Mutational analysis of a nanobody designed against a SUI1 domain-containing protein

The target was a SUI1 domain-containing protein from the plant order Sapindales, and the sequence used may represent a single domain of it.

Target sequence: MVDLDVQIPSAFDPFSETKDSAPGAKGYVHLRVQQRNGKKCVTTVQGLREDFSYQKILKDLKKEFCCNGNVVQDKVMGKVLQLQGDQRMNVLNFLVKGKIVDKEQIKIHGF

The binder was a nanobody (VHH) of 113 residues, numbered sequentially along the chain rather than by an antibody scheme.

Starting sequence: EVQLVESGGGVVQPGGSLRLSCVASRITSDSLSLAWYRQTPGNQRDWLATITRYGGIDYADSVKGRFTVSRDNAKNTVYLQMNSLRPEDTALYYCRDLGYDYWGQGTLVTVSS

Predicted structure:
């Protein structure tokens, strides 16, 4: 029985975390990637709250990740953010670190 | 680094109103996601309301309809308007910067006759 760990942060305790810290928002945010012709792909972000400023979110994402992007209105899916490239992990980290969306409410989809 | 300063607390009679302010230094409030909490002696801090940098506002059920969050970007200030105050609203009120996870020192609200 050897306890060799000296630098594990106490806050890394997996069984005591975090159900109380998140605001009670419902719905899922979906991060998807679609391949275009060639090697180009597009990341879509669907399901952000309708009361958010999508243009401000897009502006911040483009600045932080140096990518092109657009807000599109889809008849079925509503407003969707589109970003050039595979930005799924970048968007996940952006939304979670900024406490904009809870990690548990984000679903990442592959090709 | 961000400093948050709450103000506007005081003593008020039941049914009264107060407006709390949270002033953020060193960043503009249009860059803040900010939440209000309160704490009574012997209890954990209770979440009351959140305003995100992108415009979304949420309230706890216990204060919905009585408390209103607003923001004045020119003053780097987020407000908590508290109406129809009750004795159980007596608490130390905090604002919290959700981006950097900083807390203010709190402002005391006492609701008593």
């Amino acid at each position: 029985m050897v306890d060799l760990d000296v630098q594990i942060p106490s806050a890394f305790d997996p069984f005591s975390e975090t159900k109380d810290s998140a605001p009670g928002a419902k719905g899922y945010v979906h991060l998807r990637v679609q391949q275009r012709n060639g090697k180009k792909c597009v990341t879509t972000v669907q399901g952000l709250r309708e009361d958010f400023s999508y243009q401000k979110i897009l502006k911040d994402l483009k600045k932080e990740f140096c990518c092109n992007g657009n807000v599109v209105q889809d008849k079925v899916m509503g407003k969707v953010l589109q970003l050039q490239g595979d930005q799924r992990m970048n968007v996940l980290n952006f939304l979670v670190k900024g406490k904009i969306v809870d990690k548990e409410q984000i679903k990442i989809h592959g090709f | 680094e961000v400093q948050l300063v709450e103000s506007g607390g005081g003593v008020v009679q039941p049914g009264g109103s107060l407006r709390l302010s949270c002033v953020a230094s060193r960043i503009t409030s249009d860059s803040l996601s900010l939440a209000w909490y309160r704490q009574t002696p012997g209890n954990q801090r209770d979440w009351l309301a959140t305003i995100t940098r992108y415009g979304g506002i949420d309230y706890a059920d216990s204060v919905k309809g009585r408390f209103t969050v607003s923001r004045d970007n020119a003053k780097n200030t987020v407000y908590l308007q508290m109406n129809s105050l009750r004795p159980e609203d007596t608490a130390l009120y905090y604002c919290r910067d959700l981006g950097y996870d900083y807390w203010g020192q709190g402002t005391l609200v006492t609701v008593s006759s």

The site on the target comprised the helical residues Lys56, Ile57, Asp60, Phe94, Lys97 and Gly98 and the loop residues Arg49, Asp51, Phe52, Ser53, Lys99 and Ile100. The starting nanobody met it through Arg53, Tyr54 and Asp58 in CDR2 and Leu98 in CDR3. All structures and effects on binding were computed, and none was measured. Each mutant was made from the running best, initially the starting design, and compared with it. Mutations always refer to the binder.

1. I57Q and D58E in CDR2 were combined with G99E in CDR3. Binder Asp58 had formed a salt bridge with target Arg49, while binder Ile57 grazed target Arg49 and Asp51, and binder Gly99 grazed target Lys97. The mutant ranked lower and could not be placed reliably on the target. Glutamate keeps the charge of aspartate but reaches farther, which may have disturbed the salt bridge, although any of the three mutations could have been responsible.

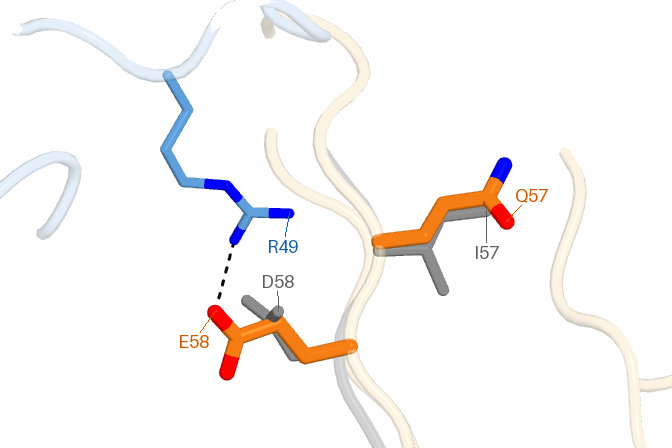
D58E and I57Q beside target Arg49, with old side chains in gray, new ones in orange and target residues in blue. Only one of the repeated predictions is pictured each time, with dashes for its possible hydrogen bonds; some don't hold up in repeat predictions, and the text doesn't count them.

2. R53G, Y54F and G99F were introduced together. Binder Arg53 had made a backbone hydrogen bond to target Lys56. Binder Tyr54 lay against target Phe52, Lys56, Ile57, Asp60, Phe94 and Ile100, with hydrogen bonds to Asp60 and, backbone to backbone, Ser53. Binder Gly99 only brushed the target. Predicted affinity decreased, and no dependable binding mode emerged. Phenylalanine lacks the hydroxyl that presumably engaged target Asp60, one plausible cost among several.

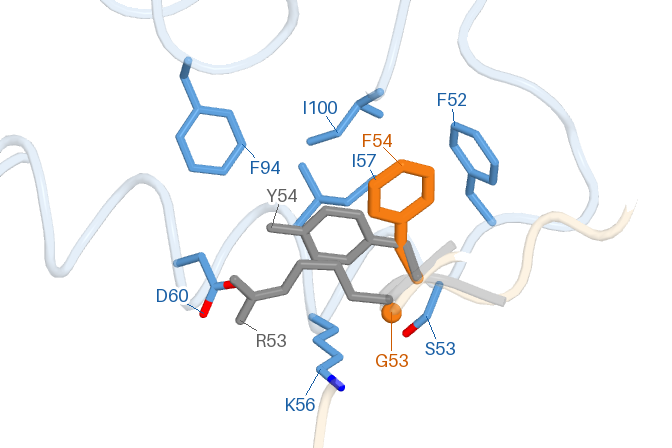
Y54F and R53G overlaid on the earlier pose, with target Phe52, Ser53, Lys56, Ile57, Asp60, Phe94 and Ile100.

3. T50M and G56S in CDR2 were joined by G99S. Binder Thr50 had no consistent contact, Gly56 skimmed target Arg49, Asp51 and Phe52, and Gly99 skimmed target Lys97. The combination was expected to reduce affinity, and its position on the target was uncertain. The old contacts were too slight to explain this, though glycine may have permitted a loop shape that serine disfavors.

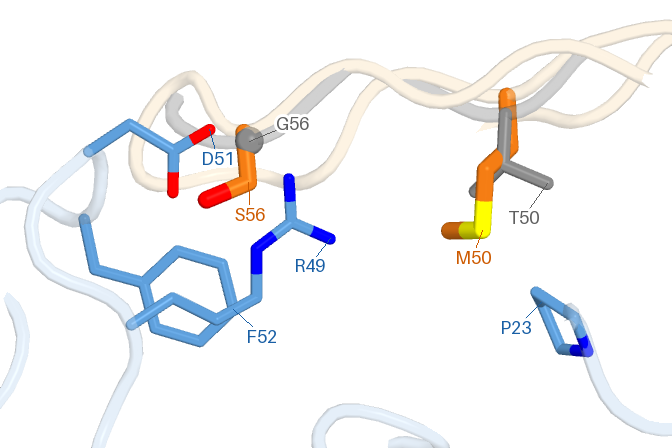
G56S and T50M overlaid on the earlier pose, near target Arg49, Asp51 and Phe52.

4. D58Y alone replaced the binder aspartate that paired with target Arg49. This mutant ranked lower, with no well-defined complex. A neutral aromatic ring cannot form a salt bridge, so the starting design probably relied on that charge pair.

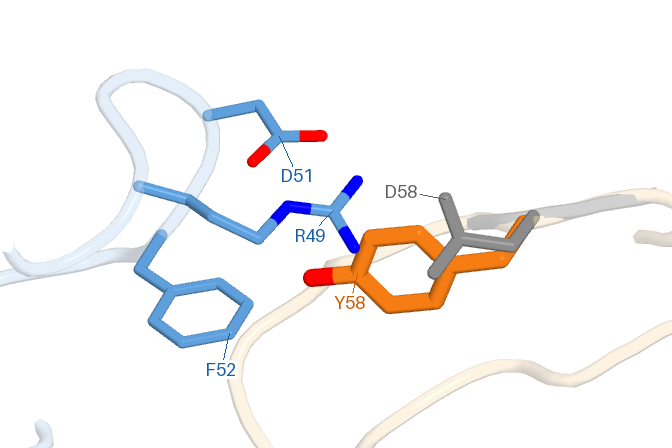
D58Y overlaid on the earlier pose, with target Arg49, Asp51 and Phe52.

5. G56N and I57T put polar side chains at two CDR2 positions that had lightly touched the target loop around Arg49 and Asp51. Predicted affinity fell, and the model settled on no clear orientation. With little direct contact to lose, a change in CDR2 conformation was a possible cause.

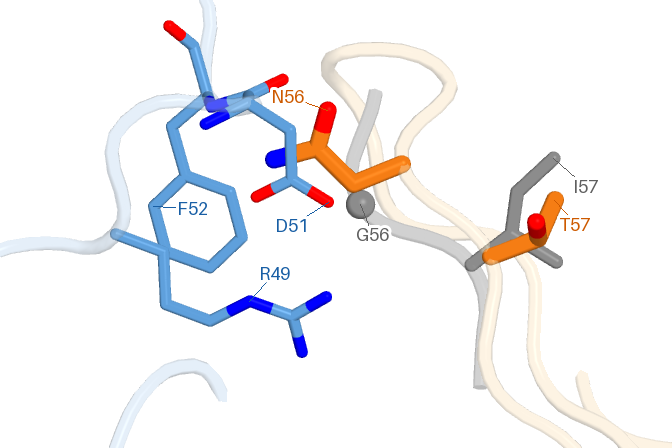
G56N and I57T overlaid on the earlier pose, beside target Arg49, Asp51 and Phe52.

6. T52Y and G56F added two aromatic rings to CDR2. Binder Thr52 had brushed target Phe52, as had binder Gly56, which also neared target Arg49 and Asp51. The pair ranked lower and gave no trustworthy pose. A ring in place of glycine may have crowded the target loop, but the two mutations were not separated.

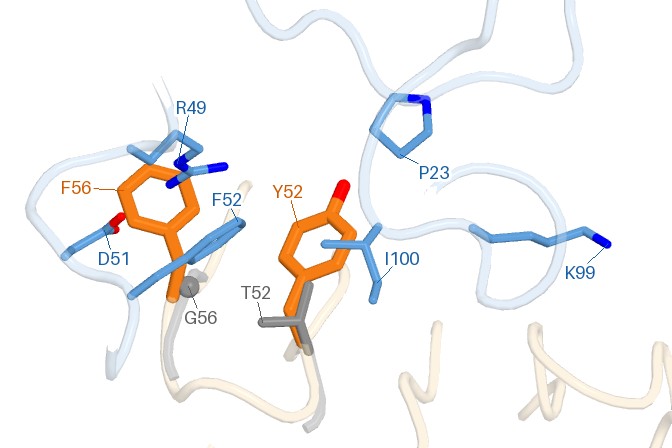
G56F and T52Y overlaid on the earlier pose, near target Arg49, Asp51, Phe52, Lys99 and Ile100.

7. D58G removed the binder side chain that formed the salt bridge to target Arg49. The mutation was expected to reduce affinity, and the binder's placement became unreliable. Since both a small and a large neutral residue had now ranked lower on their own, lost charge was a likelier explanation than bulk.

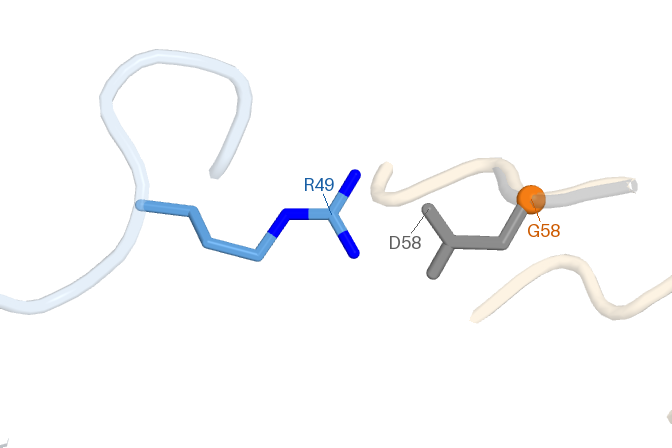
D58G overlaid on the earlier pose, opposite target Arg49.

8. G56A and D58E each added one carbon, at the binder glycine skirting target Arg49, Asp51 and Phe52 and at the aspartate paired with target Arg49. Predicted affinity decreased, again without a credible complex. Even conservative changes seemed to upset this stretch of CDR2, although the effect could not be assigned to either one.

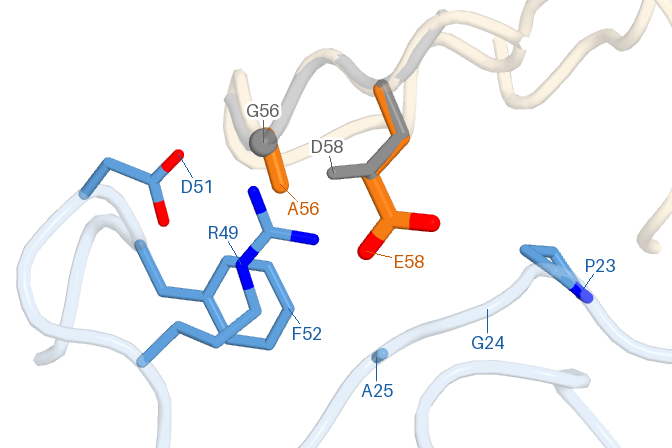
G56A and D58E overlaid on the earlier pose, near target Arg49, Asp51 and Phe52.

9. S31E in CDR1 was paired with R53K in CDR2. Binder Ser31 had no persistent contact, and binder Arg53 made its backbone hydrogen bond to target Lys56. The mutant ranked higher and became the running best. The pose shifted, and binder Lys53 kept the backbone bond while adding a salt bridge to target Asp60. Binder Glu31 made no lasting contact. The new charge pair was the likeliest source of the gain, though R53K was not tested alone.

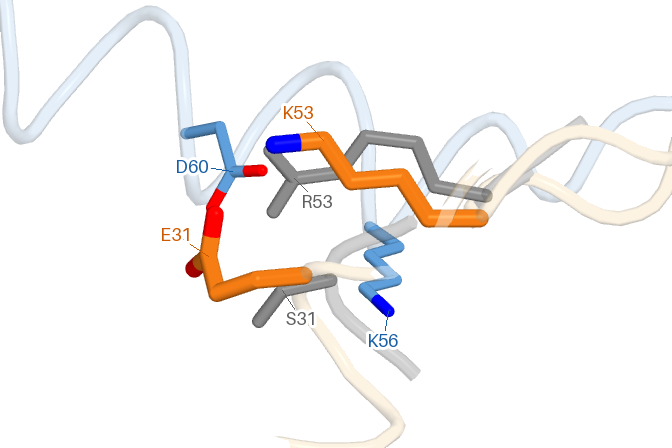
R53K and S31E with target Lys56 and Asp60.

10. T52W, G56W and D58E were made next. Binder Thr52 now grazed target Phe52 and Lys99, Gly56 still bordered target Arg49, Asp51 and Phe52, and Asp58 still paired with target Arg49. Predicted affinity dropped sharply, and no reliable pose was found. Two tryptophans may have overfilled the space along the target loop, with the longer acid a possible further cost.

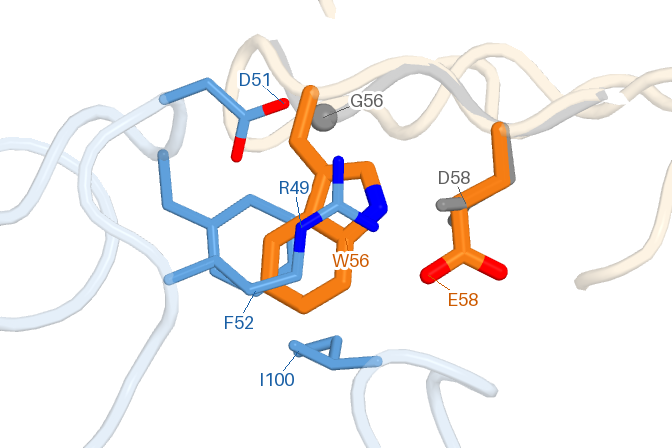
G56W and D58E overlaid on the earlier pose, with target Arg49, Asp51, Phe52 and Ile100.

11. T52Q, Y54Q and I57W all lay in CDR2. Binder Thr52 had only marginal contacts, Tyr54 rested on target Ile57, Phe94, Ile100 and their neighbors, and binder Ile57 now made a backbone hydrogen bond to target Arg49. The mutant ranked far lower, and its binding mode was unresolved. Glutamine can form hydrogen bonds but offers no broad nonpolar face, so losing the tyrosine ring probably contributed.

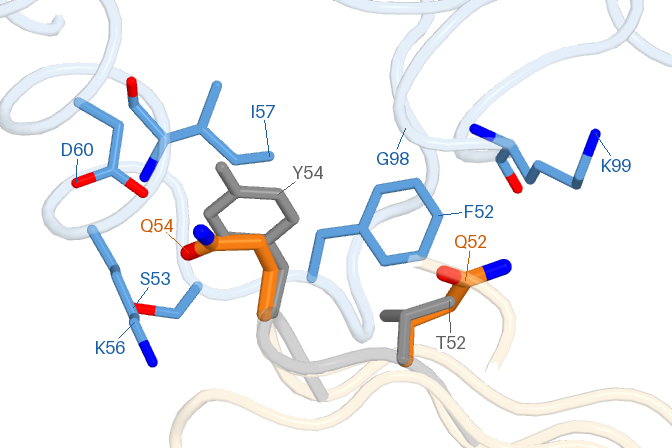
Y54Q and T52Q overlaid on the earlier pose, with target Phe52, Ser53, Lys56, Ile57 and Asp60.

12. K53N, Y54I and D58R changed the binder residues that had, respectively, paired with target Asp60, covered the hydrophobic patch and paired with target Arg49. Together they were expected to reduce affinity greatly, and no convincing complex resulted. Asparagine lacks the charge, isoleucine lacks the ring and hydroxyl, and arginine would face another arginine. Each was a plausible liability.

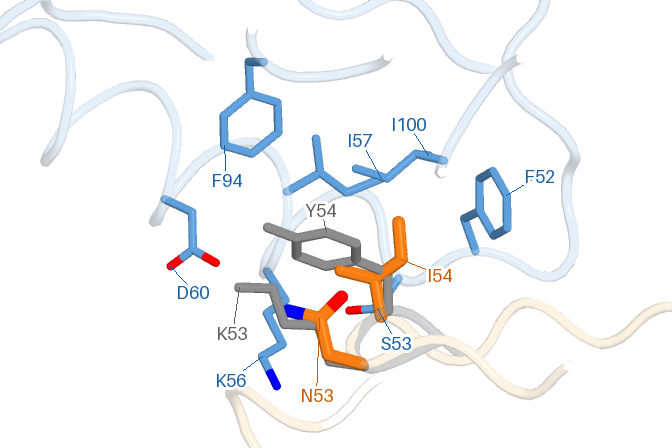
Y54I and K53N overlaid on the earlier pose, with target Lys56, Ile57, Asp60, Phe94 and Ile100.

13. G55V and G56P in CDR2 were combined with L98N in CDR3. Both binder glycines had brushed target Asp51 and Phe52, and binder Leu98 lay against target Lys99. Predicted affinity decreased steeply, leaving the orientation in doubt. Valine and proline both restrict the backbone and may together have distorted the CDR2 turn, while asparagine may have given up the leucine's packing.

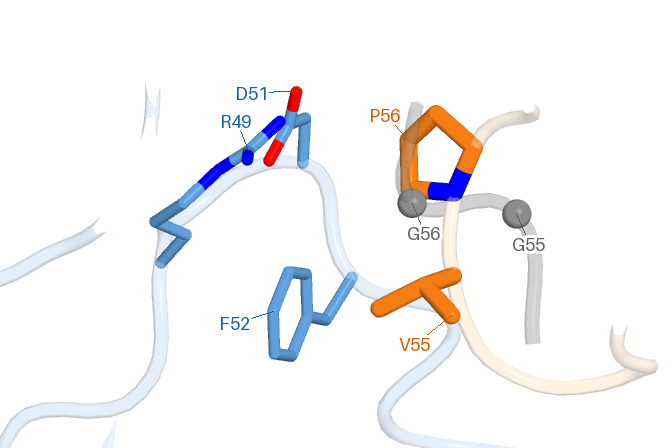
G56P and G55V beside target Arg49, Asp51 and Phe52.

14. K53N was combined with I57L. Binder Lys53 had bonded to target Lys56 through its backbone and to target Asp60 through its charge, and binder Ile57 had a backbone bond to target Arg49. The mutant ranked much lower and could not be positioned with confidence. Leucine could in principle keep that backbone bond, so the lost salt bridge was the more obvious suspect.

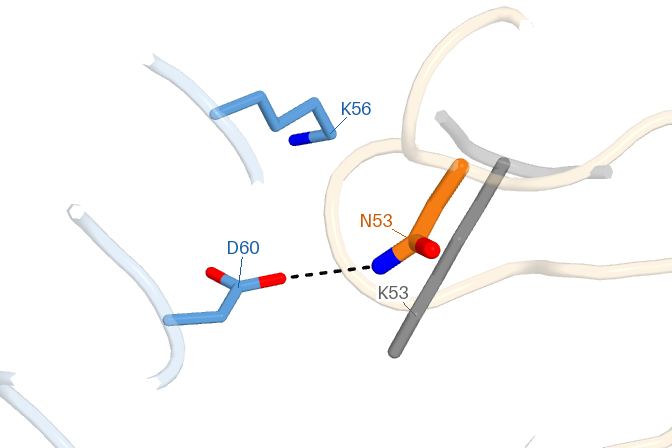
K53N with target Lys56 and Asp60.

15. R96K, L98R and G99L altered CDR3, where binder Leu98 had packed against target Lys99 and neither Arg96 nor Gly99 held a regular contact. Predicted affinity increased, and all three were carried forward. Binder Arg98 formed hydrogen bonds with target Lys99, including to its backbone, and binder Leu99 settled against target Gly98 and Lys99. Binder Lys96 made no stable contact. Hydrogen bonding to exposed main chain, with nonpolar cover beside it, probably accounted for the gain.

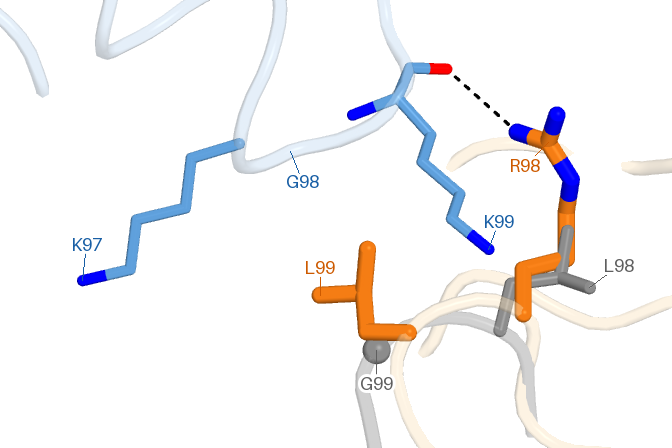
L98R and G99L near target Lys97, Gly98 and Lys99, with the old binder overlaid on the new pose.

16. S29D in CDR1 accompanied T52Y and G55W in CDR2. Binder Ser29 had no sustained contact, Thr52 grazed target Phe52, and Gly55 grazed target Asp51. The set was expected to enhance affinity and became the running best. In a shifted pose, binder Trp55 packed against target Phe52 and Ile100, while Asp29 and Tyr52 held no consistent contact. Binder Arg98 gained a hydrogen bond to the backbone of target Gly98, and binder Glu31 lost an unfavorable approach to target Asp60. However, binder Tyr54 left target Phe52, and binder Asp30 lost a backbone bond to target Lys56. The tryptophan's hydrophobic packing was the most likely benefit, although it was not isolated. T52Y, also present in mutant 6, was evidently tolerated in this setting.

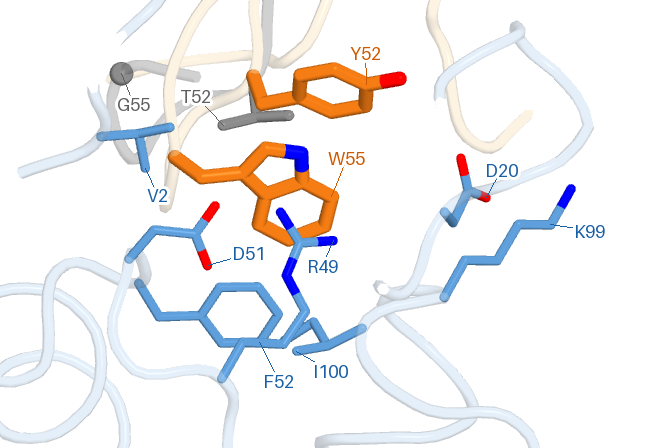
G55W and T52Y near target Asp51, Phe52, Lys99 and Ile100, with the old binder overlaid on the new pose.

17. Y54G and G56S were made together. Binder Tyr54 had packed on target Lys56, Ile57, Asp60, Phe94 and Ile100 and hydrogen-bonded to Ser53 and Asp60, whereas binder Gly56 no longer had a steady contact. The mutant ranked far lower, with no dependable pose. Removing the ring presumably left the hydrophobic patch uncovered, and the neighboring tryptophan did not appear to compensate.

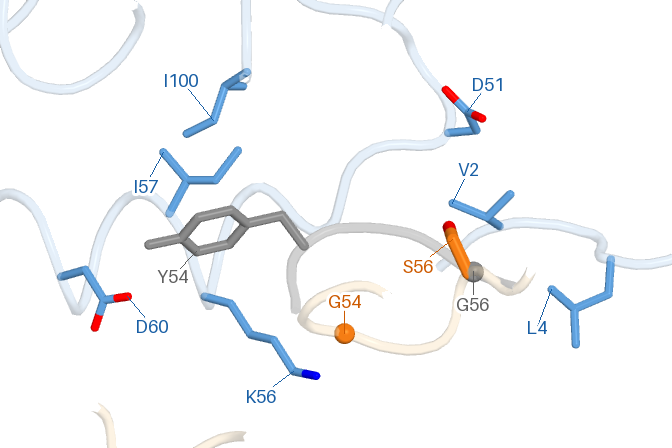
Y54G and G56S overlaid on the earlier pose, near target Asp51, Lys56, Ile57, Asp60 and Ile100.

18. I57P alone changed a CDR2 residue that by now had no persistent contact with the target. Predicted affinity rose, and the mutation was kept. Binder Pro57 made no regular contact either, and the only new feature was a like-charge approach between binder framework Arg71 and target Lys56. The contacts therefore did not explain the gain. Proline may have stiffened the loop in a suitable shape.

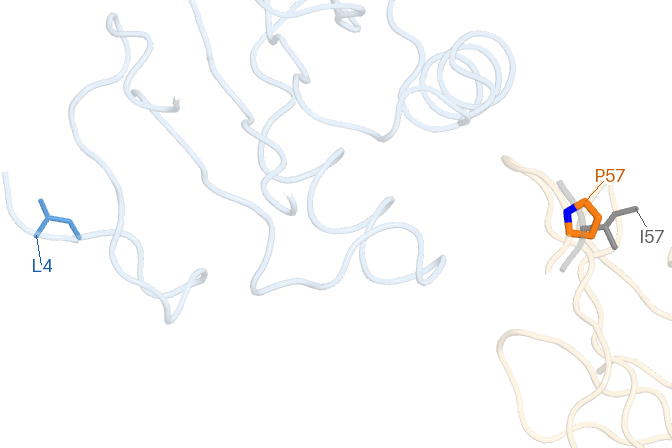
I57P with target Leu4.

19. Y54R, W55E and L99D introduced charges at three packing positions. Binder Tyr54 had covered the patch around target Ile57 and Phe94, Trp55 lay on target Phe52 and Ile100, and Leu99 lay on target Gly98 and Lys99. The mutations were expected to reduce affinity severely, and no reliable complex was obtained. Charged groups are costly to bury against nonpolar surface, which probably outweighed any pairing with nearby target charges.

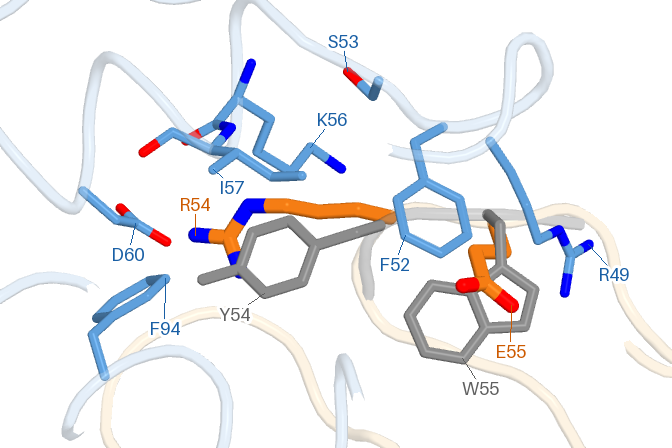
Y54R and W55E overlaid on the earlier pose, with target Phe52, Lys56, Ile57, Asp60 and Phe94.

The best design overall was mutant 18, which carried S29D, S31E, T52Y, R53K, G55W, I57P, R96K, L98R and G99L. It ranked far higher than the starting design, and its interface was predicted with confidence. In that model, binder Glu31 also formed a salt bridge with target Lys56.

Final sequence: EVQLVESGGGVVQPGGSLRLSCVASRITDDELSLAWYRQTPGNQRDWLATIYKYWGPDYADSVKGRFTVSRDNAKNTVYLQMNSLRPEDTALYYCKDRLYDYWGQGTLVTVSS

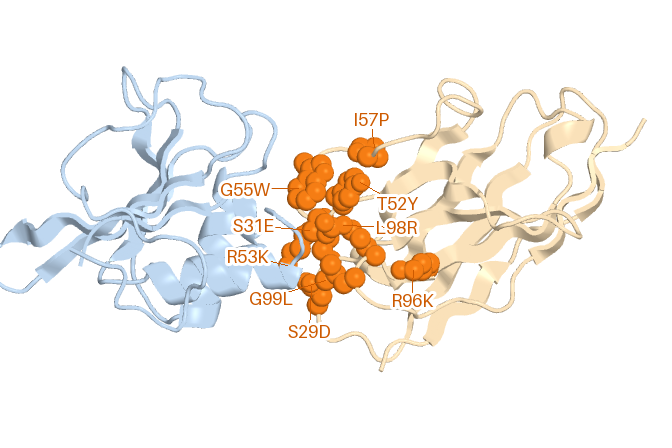
The whole final complex, with the target in pale blue, the binder in pale orange and side chains that differ from the start as orange spheres.

Taken together, the predictions favored an aromatic core in CDR2. Binder Tyr54 covered target Ile57, Phe94 and Ile100 while hydrogen-bonding to Ser53 and Asp60, and binder Trp55 extended the packing to target Phe52. Around this core they favored complementary charges, with lysine at binder position 53 facing target Asp60 and an acid at position 31 facing target Lys56. In CDR3, they favored a hydrogen-bond donor such as arginine at position 98 and a nonpolar residue such as leucine at 99, both against target Gly98 and Lys99. Proline at binder position 57 helped without a steady contact of its own.

The predictions disfavored neutral replacements for binder Asp58 in the starting pose, although its salt bridge to target Arg49 was not among the final contacts. Every mutant that replaced binder Tyr54 or Gly56, or removed the positive charge at position 53, also ranked lower, as did the one that placed charges at the packing positions. These changes always came with others, so they are cautions rather than isolated effects. The final model still held like charges close together, binder Asp30 near target Asp60 and binder Arg71 near target Lys56, and relieving them remained untested.